# Substitutions in a minibinder against a bacterial RNase H type-1 domain-containing protein

The target was a bacterial RNase H type-1 domain-containing protein.

Target sequence: MSKLILYTDGAARGNPGPAALGIVLTDAKGNEIEALGETIGRATNNEAEYHALLRGLERARHHHATELEIRTDSQLLAQQLKGAYRVRAENLKPLNIQAQRALAQFARVAIHHVPRAQNGRADALANQALDRAAVDPTGF

Starting binder sequence: QTELEELFEVYLRYYEKSKSDPQNRKNFRQFARRFRYVIKDYYREKYGGKGAEGDDDDEDEDEEDDQQ

All structures and binding outcomes described here were predicted by computer, and none was measured.

## The two binder helices

The first mutant combined p.Val10Asn with p.Asp62Leu and was predicted to weaken binding relative to the starting design. In the binder's first helix, Val10 had rested against target Gln100 and Arg101, whereas Asp62, in its acidic tail, had no lasting partner. The mutant could not be placed reliably on the target and was dropped. Loss of nonpolar packing at position 10 was a plausible cause, although neither substitution was tested alone.

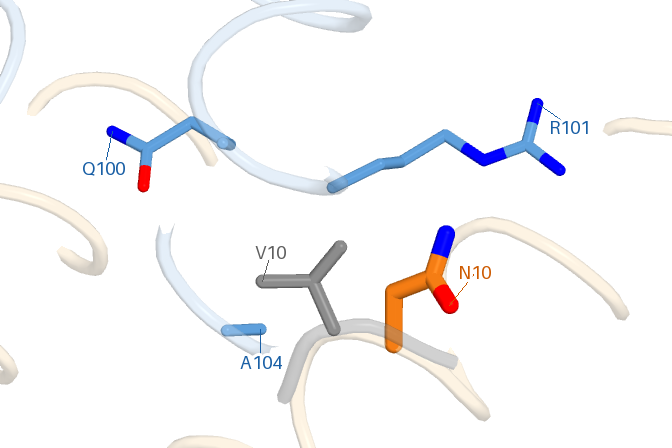
Substitution p.Val10Asn, overlaid on the earlier pose, with the old side chain in gray, the new in orange, and target Gln100, Arg101 and Ala104 in blue. The close-ups each come from a single predicted structure, whose polar contacts are dashed; only those that persist from model to model count as bonds in the text.

In the second helix, p.Arg34Gln was predicted to strengthen binding, and this mutant became the current lead. Arg34 had lain against target Val87 and hydrogen-bonded to Asn96. Glutamine instead bonded to the backbone of target Gln80 and Tyr85 and rested on Gly83. Elsewhere, binder Gln23 and Arg33 gained hydrogen bonds to the backbone of target Val109 and Lys82, respectively, and binder Asp41 formed a salt bridge with target Lys93. A shorter, neutral side chain may have suited this lysine- and arginine-bearing surface better.

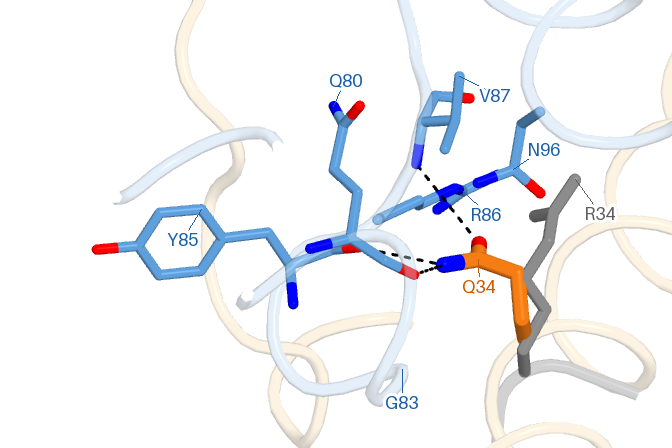
Substitution p.Arg34Gln among target Gln80, Gly83, Tyr85, Val87 and Asn96.

With p.Leu7Tyr, in the first helix, predicted binding strengthened greatly, and the substitution joined Gln34 in the current lead. Tyrosine preserved leucine's packing against target Ile97 and added a hydrogen bond to Asn96, suggesting that the site favored a large ring with a polar tip. Binder Gln34 also exchanged its bond to target Gln80 for bonds to Asn96 and Gln100, while binder Glu3 and Tyr14 lost their respective contacts with target Ile97 and Gln100.

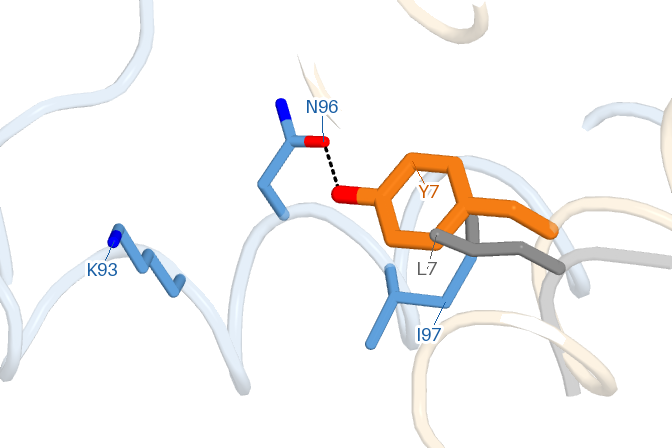
Substitution p.Leu7Tyr beside target Lys93, Asn96 and Ile97.

## The acidic tail and the helical faces

The tail substitution p.Asp62Glu left predicted binding essentially unchanged and was not retained. Aspartate had made no stable contact, and the longer glutamate only grazed target Leu76. The binder shifted, bringing its Glu61 against target Tyr85 and breaking the bonds from its Gln34 to target Asn96 and Gln100, without an evident net cost.

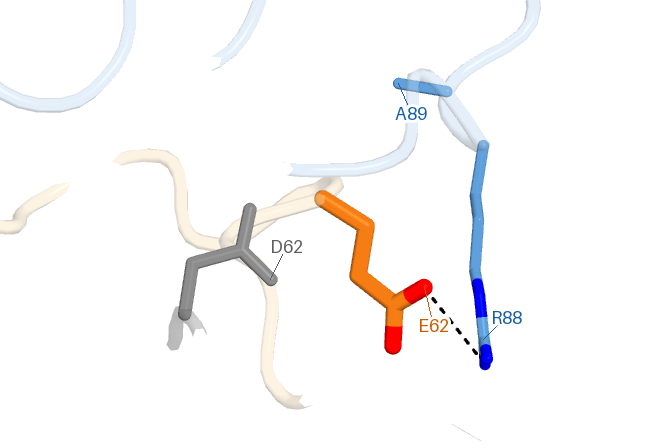
Substitution p.Asp62Glu near target Arg88 and Ala89, with the earlier binder overlaid on the new pose.

Modelled binding was about the same after p.Arg33Tyr, so the current lead stood. Arg33, in the second helix, had leaned on target Gly83, which tyrosine scarcely reached. Neither that packing nor the positive charge appeared essential at this position.

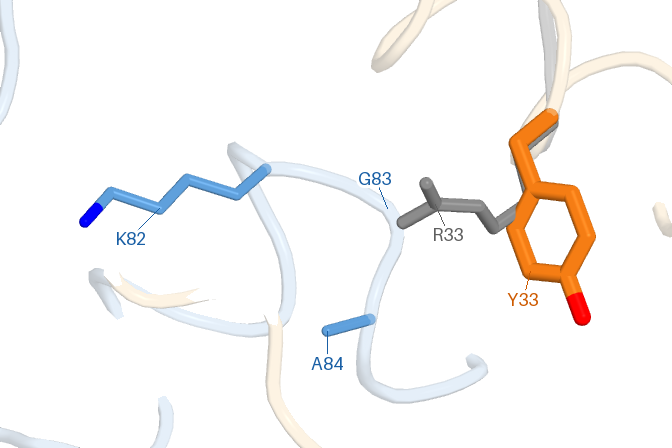
Substitution p.Arg33Tyr beside target Lys82, Gly83 and Ala84.

Together, p.Glu3Asp and p.Tyr7Thr were predicted to weaken binding greatly, and both were discarded. Binder Glu3 had only brushed target Lys93, and aspartate held no steady contact. Thr7 still packed against target Ile97 but lacked tyrosine's hydrogen bond to Asn96. Binder Gln34 also lost its bonds to target Asn96 and Gln100, and contacts gained elsewhere did not compensate. Threonine was probably too short to substitute for tyrosine despite its hydroxyl group, although Asp3 could have shared responsibility.

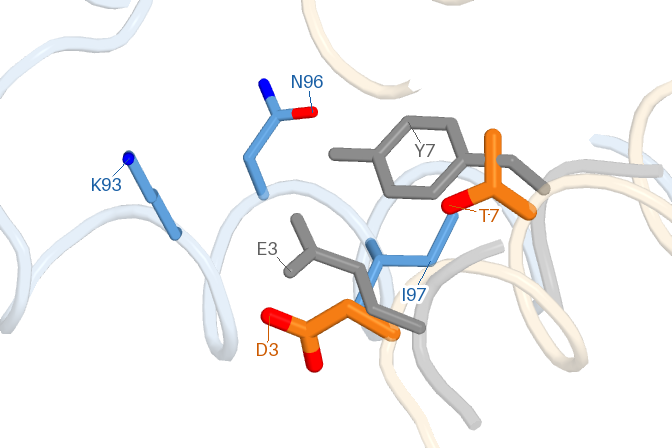
Substitutions p.Tyr7Thr and p.Glu3Asp opposite target Lys93, Asn96 and Ile97.

Further along the first helix, p.Arg13Gly made no appreciable difference to predicted binding and was not carried forward. Arginine had packed against target Ala104, and glycine, lacking a side chain, gave up that contact. The interaction therefore seemed dispensable, even with a replacement that generally destabilizes helices.

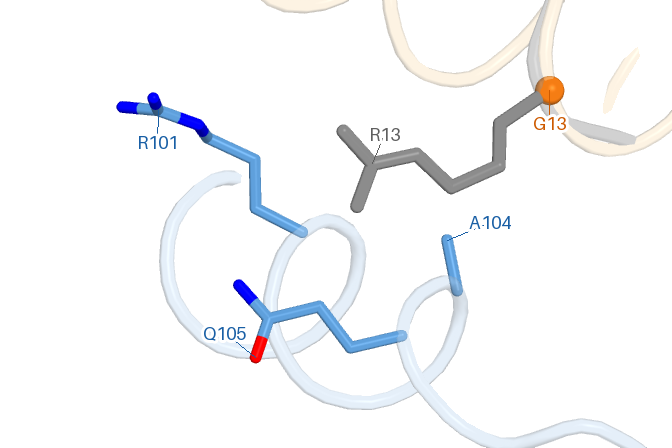
Substitution p.Arg13Gly near target Arg101, Ala104 and Gln105.

A mutant pairing p.Asp62Glu with p.Gln67Ser was predicted to bind about as well as the current lead, which was kept. Neither tail position engaged the target consistently before or after substitution. The pose moved and binder Glu45 drew away from the similarly charged target Glu90, but relief of this possible repulsion brought no clear benefit.

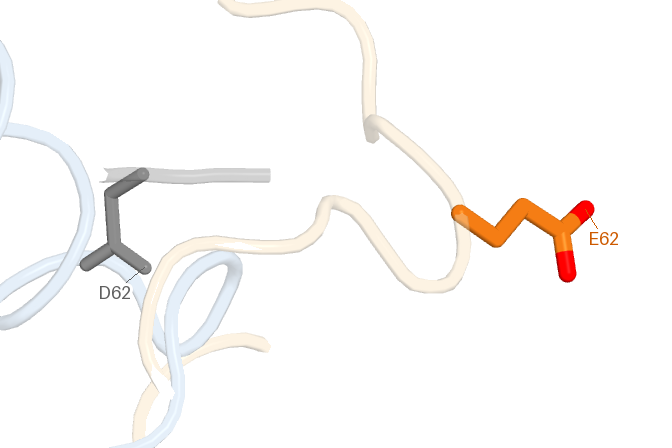
Substitution p.Asp62Glu, with the earlier binder overlaid on the new pose and no target residue near enough to show.

Also in the tail, p.Asp65Glu was neutral for predicted binding and was set aside. It preserved the negative charge while adding one methylene group, and neither side chain found a lasting partner on the target.

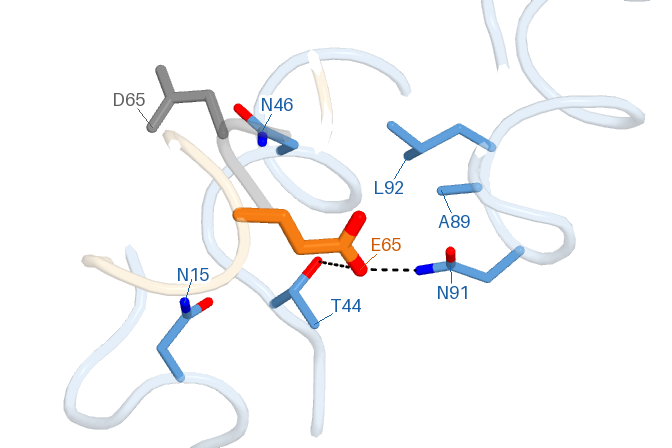
Substitution p.Asp65Glu near target Asn15, Thr44, Asn46 and Asn91, with the earlier binder overlaid on the new pose.

## Position 34 and the binder termini

For p.Gln34Thr, computed binding stayed about level, and the current lead kept glutamine. Gln34 had hydrogen-bonded to target Asn96 and Gln100, whereas threonine only skimmed those residues, Gln80 and Gly83. Because the bonds could be lost so cheaply, the earlier benefit of p.Arg34Gln may have come mainly from removing arginine's bulk or charge.

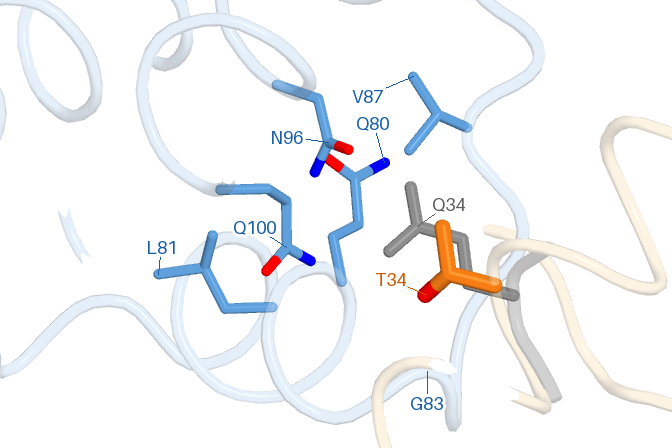
Substitution p.Gln34Thr among target Gln80, Gly83, Asn96 and Gln100.

The combination of p.Glu3Leu and p.Gln67Glu was predicted to strengthen binding, and both substitutions entered the current lead. Where binder Glu3 had hardly reached target Lys93, leucine packed against both Lys93 and Ile97, plausibly extending the nonpolar contact beside binder Tyr7. Position 67, previously unengaged, now lightly touched target Thr44, Ala89 and Asn91. The pose also shifted, and binder Gln34 traded its bonds to target Asn96 and Gln100 for the backbone of Gln80, Tyr85 and Val87. This mutant could not separate the contributions of the two substitutions.

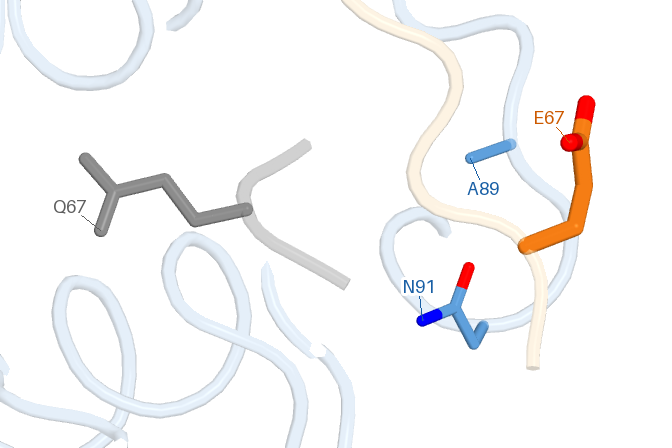
Substitution p.Gln67Glu near target Ala89 and Asn91, with the earlier binder overlaid on the new pose.

When p.Leu3Glu was paired with p.Asp60Ile, predicted binding weakened, and neither was kept. Binder position 3 reverted to a faint contact with target Lys93, and binder Gln34 lost its bonds to the target backbone. In the tail, Ile60 settled against target Tyr85, where aspartate had merely brushed Tyr85 and Arg86. Since binder Glu67 was still present, the result pointed toward Leu3 as the useful member of the preceding pair, but a penalty from Ile60 could not be excluded.

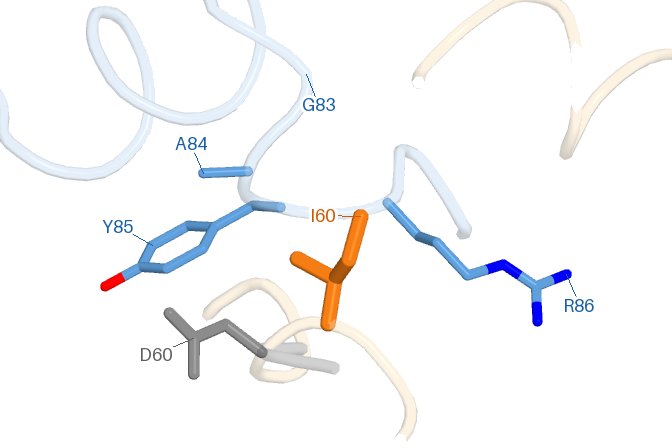
Substitution p.Asp60Ile beside target Gly83, Ala84, Tyr85 and Arg86.

## Acidic side chains of the tail and first helix

For p.Asp66Ser, little change in binding was predicted, and it was not adopted. Binder Asp66 had made glancing contacts with target Asn15, Thr44, Ala89 and Asn91. Serine maintained none of them, implying that they had contributed little.

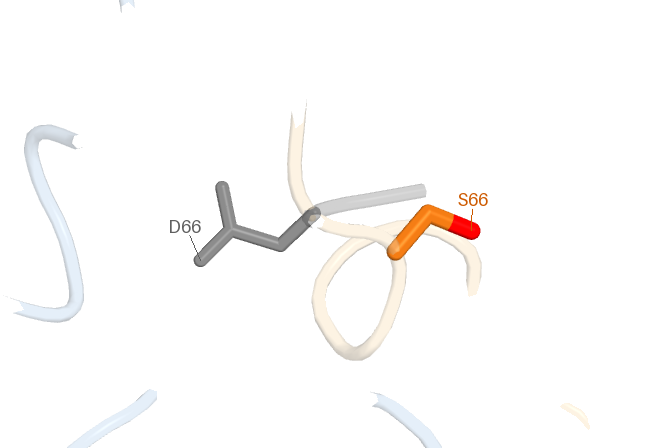
Substitution p.Asp66Ser, with the earlier binder overlaid on the new pose and no target residue within drawing range.

In the first helix, p.Glu6Asp neither strengthened nor weakened predicted binding noticeably, and Glu6 remained in the current lead. Both acids packed against target Ile97 and formed a salt bridge with Arg101, so the shorter reach apparently sufficed. A new hydrogen bond from binder Arg33 to the backbone of target Gly83 gave no evident advantage.

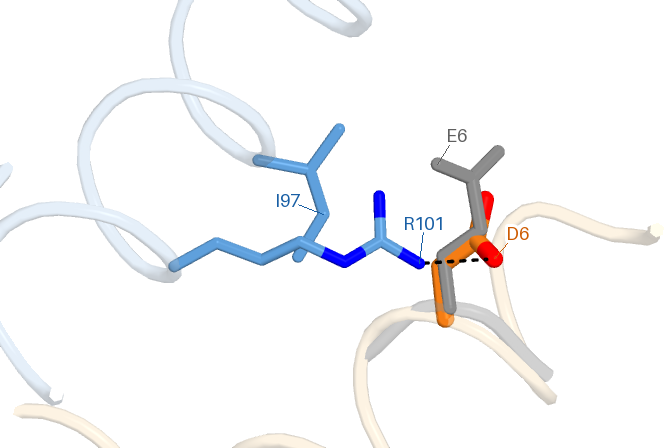
Substitution p.Glu6Asp opposite target Ile97 and Arg101.

Back in the tail, p.Asp65Asn left predicted binding much as it was and was not retained. Aspartate had grazed target Asn15, and asparagine touched Thr44 just as lightly, while binder Glu45 again approached the negatively charged target Glu90. The charge at position 65 thus seemed unimportant.

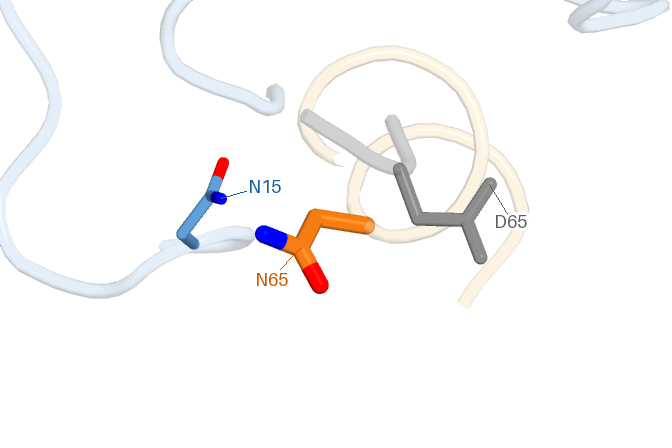
Substitution p.Asp65Asn near target Asn15.

The p.Asp57Leu mutant roughly matched the current lead in predicted binding and did not replace it. Binder Asp57 had formed salt bridges with target Arg86 and Arg88, whereas leucine, in a shifted pose, held no stable contact. The contacts did not explain why this loss was tolerated.

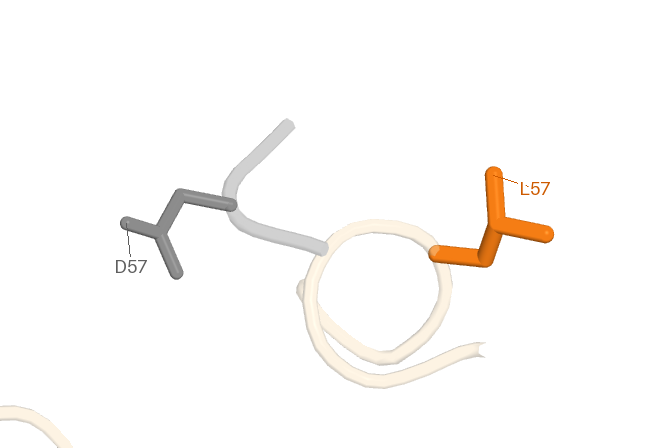
Substitution p.Asp57Leu, with the earlier binder overlaid on the new pose and no target residue close enough to appear.

## The interface as a whole

The best design carried p.Glu3Leu, p.Leu7Tyr, p.Arg34Gln and p.Gln67Glu. It was predicted to bind far more strongly than the starting design, through a confidently modelled interface.

Final binder sequence: QTLLEEYFEVYLRYYEKSKSDPQNRKNFRQFARQFRYVIKDYYREKYGGKGAEGDDDDEDEDEEDDEQ

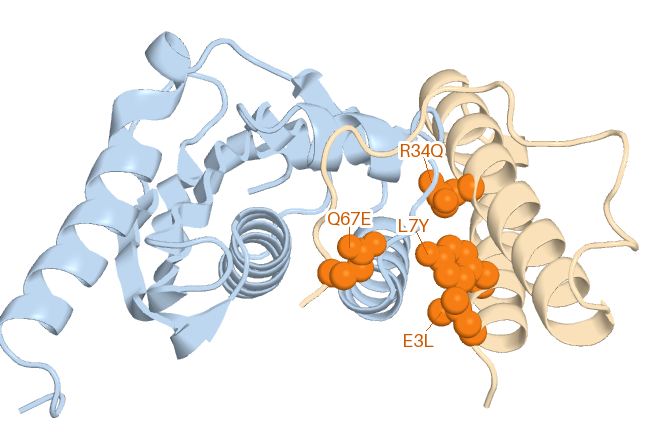
The final complex, with the target in pale blue, the binder in pale orange and the substituted side chains as orange spheres.

The predictions favored a first helix that covered target Ile97 and its neighbors with nonpolar side chains. The clearest preference was for tyrosine at binder position 7, which also hydrogen-bonded to target Asn96. Leucine at position 3 and valine at position 10 were supported only by double mutants. Either acid served at position 6, opposite target Arg101. In the second helix, position 34 favored a neutral side chain smaller than arginine. Binder Lys17, Gln23, Asn24 and Asn27 bonded to the target backbone, and binder Asp21 and Asp41 formed salt bridges, but these positions were never varied.

The predictions argued against arginine at position 34, shorter side chains at position 7 and, less firmly, an acid at position 3 or asparagine at position 10. Binder positions 13 and 33 tolerated change, and no mutant confined to the acidic tail appreciably altered predicted binding.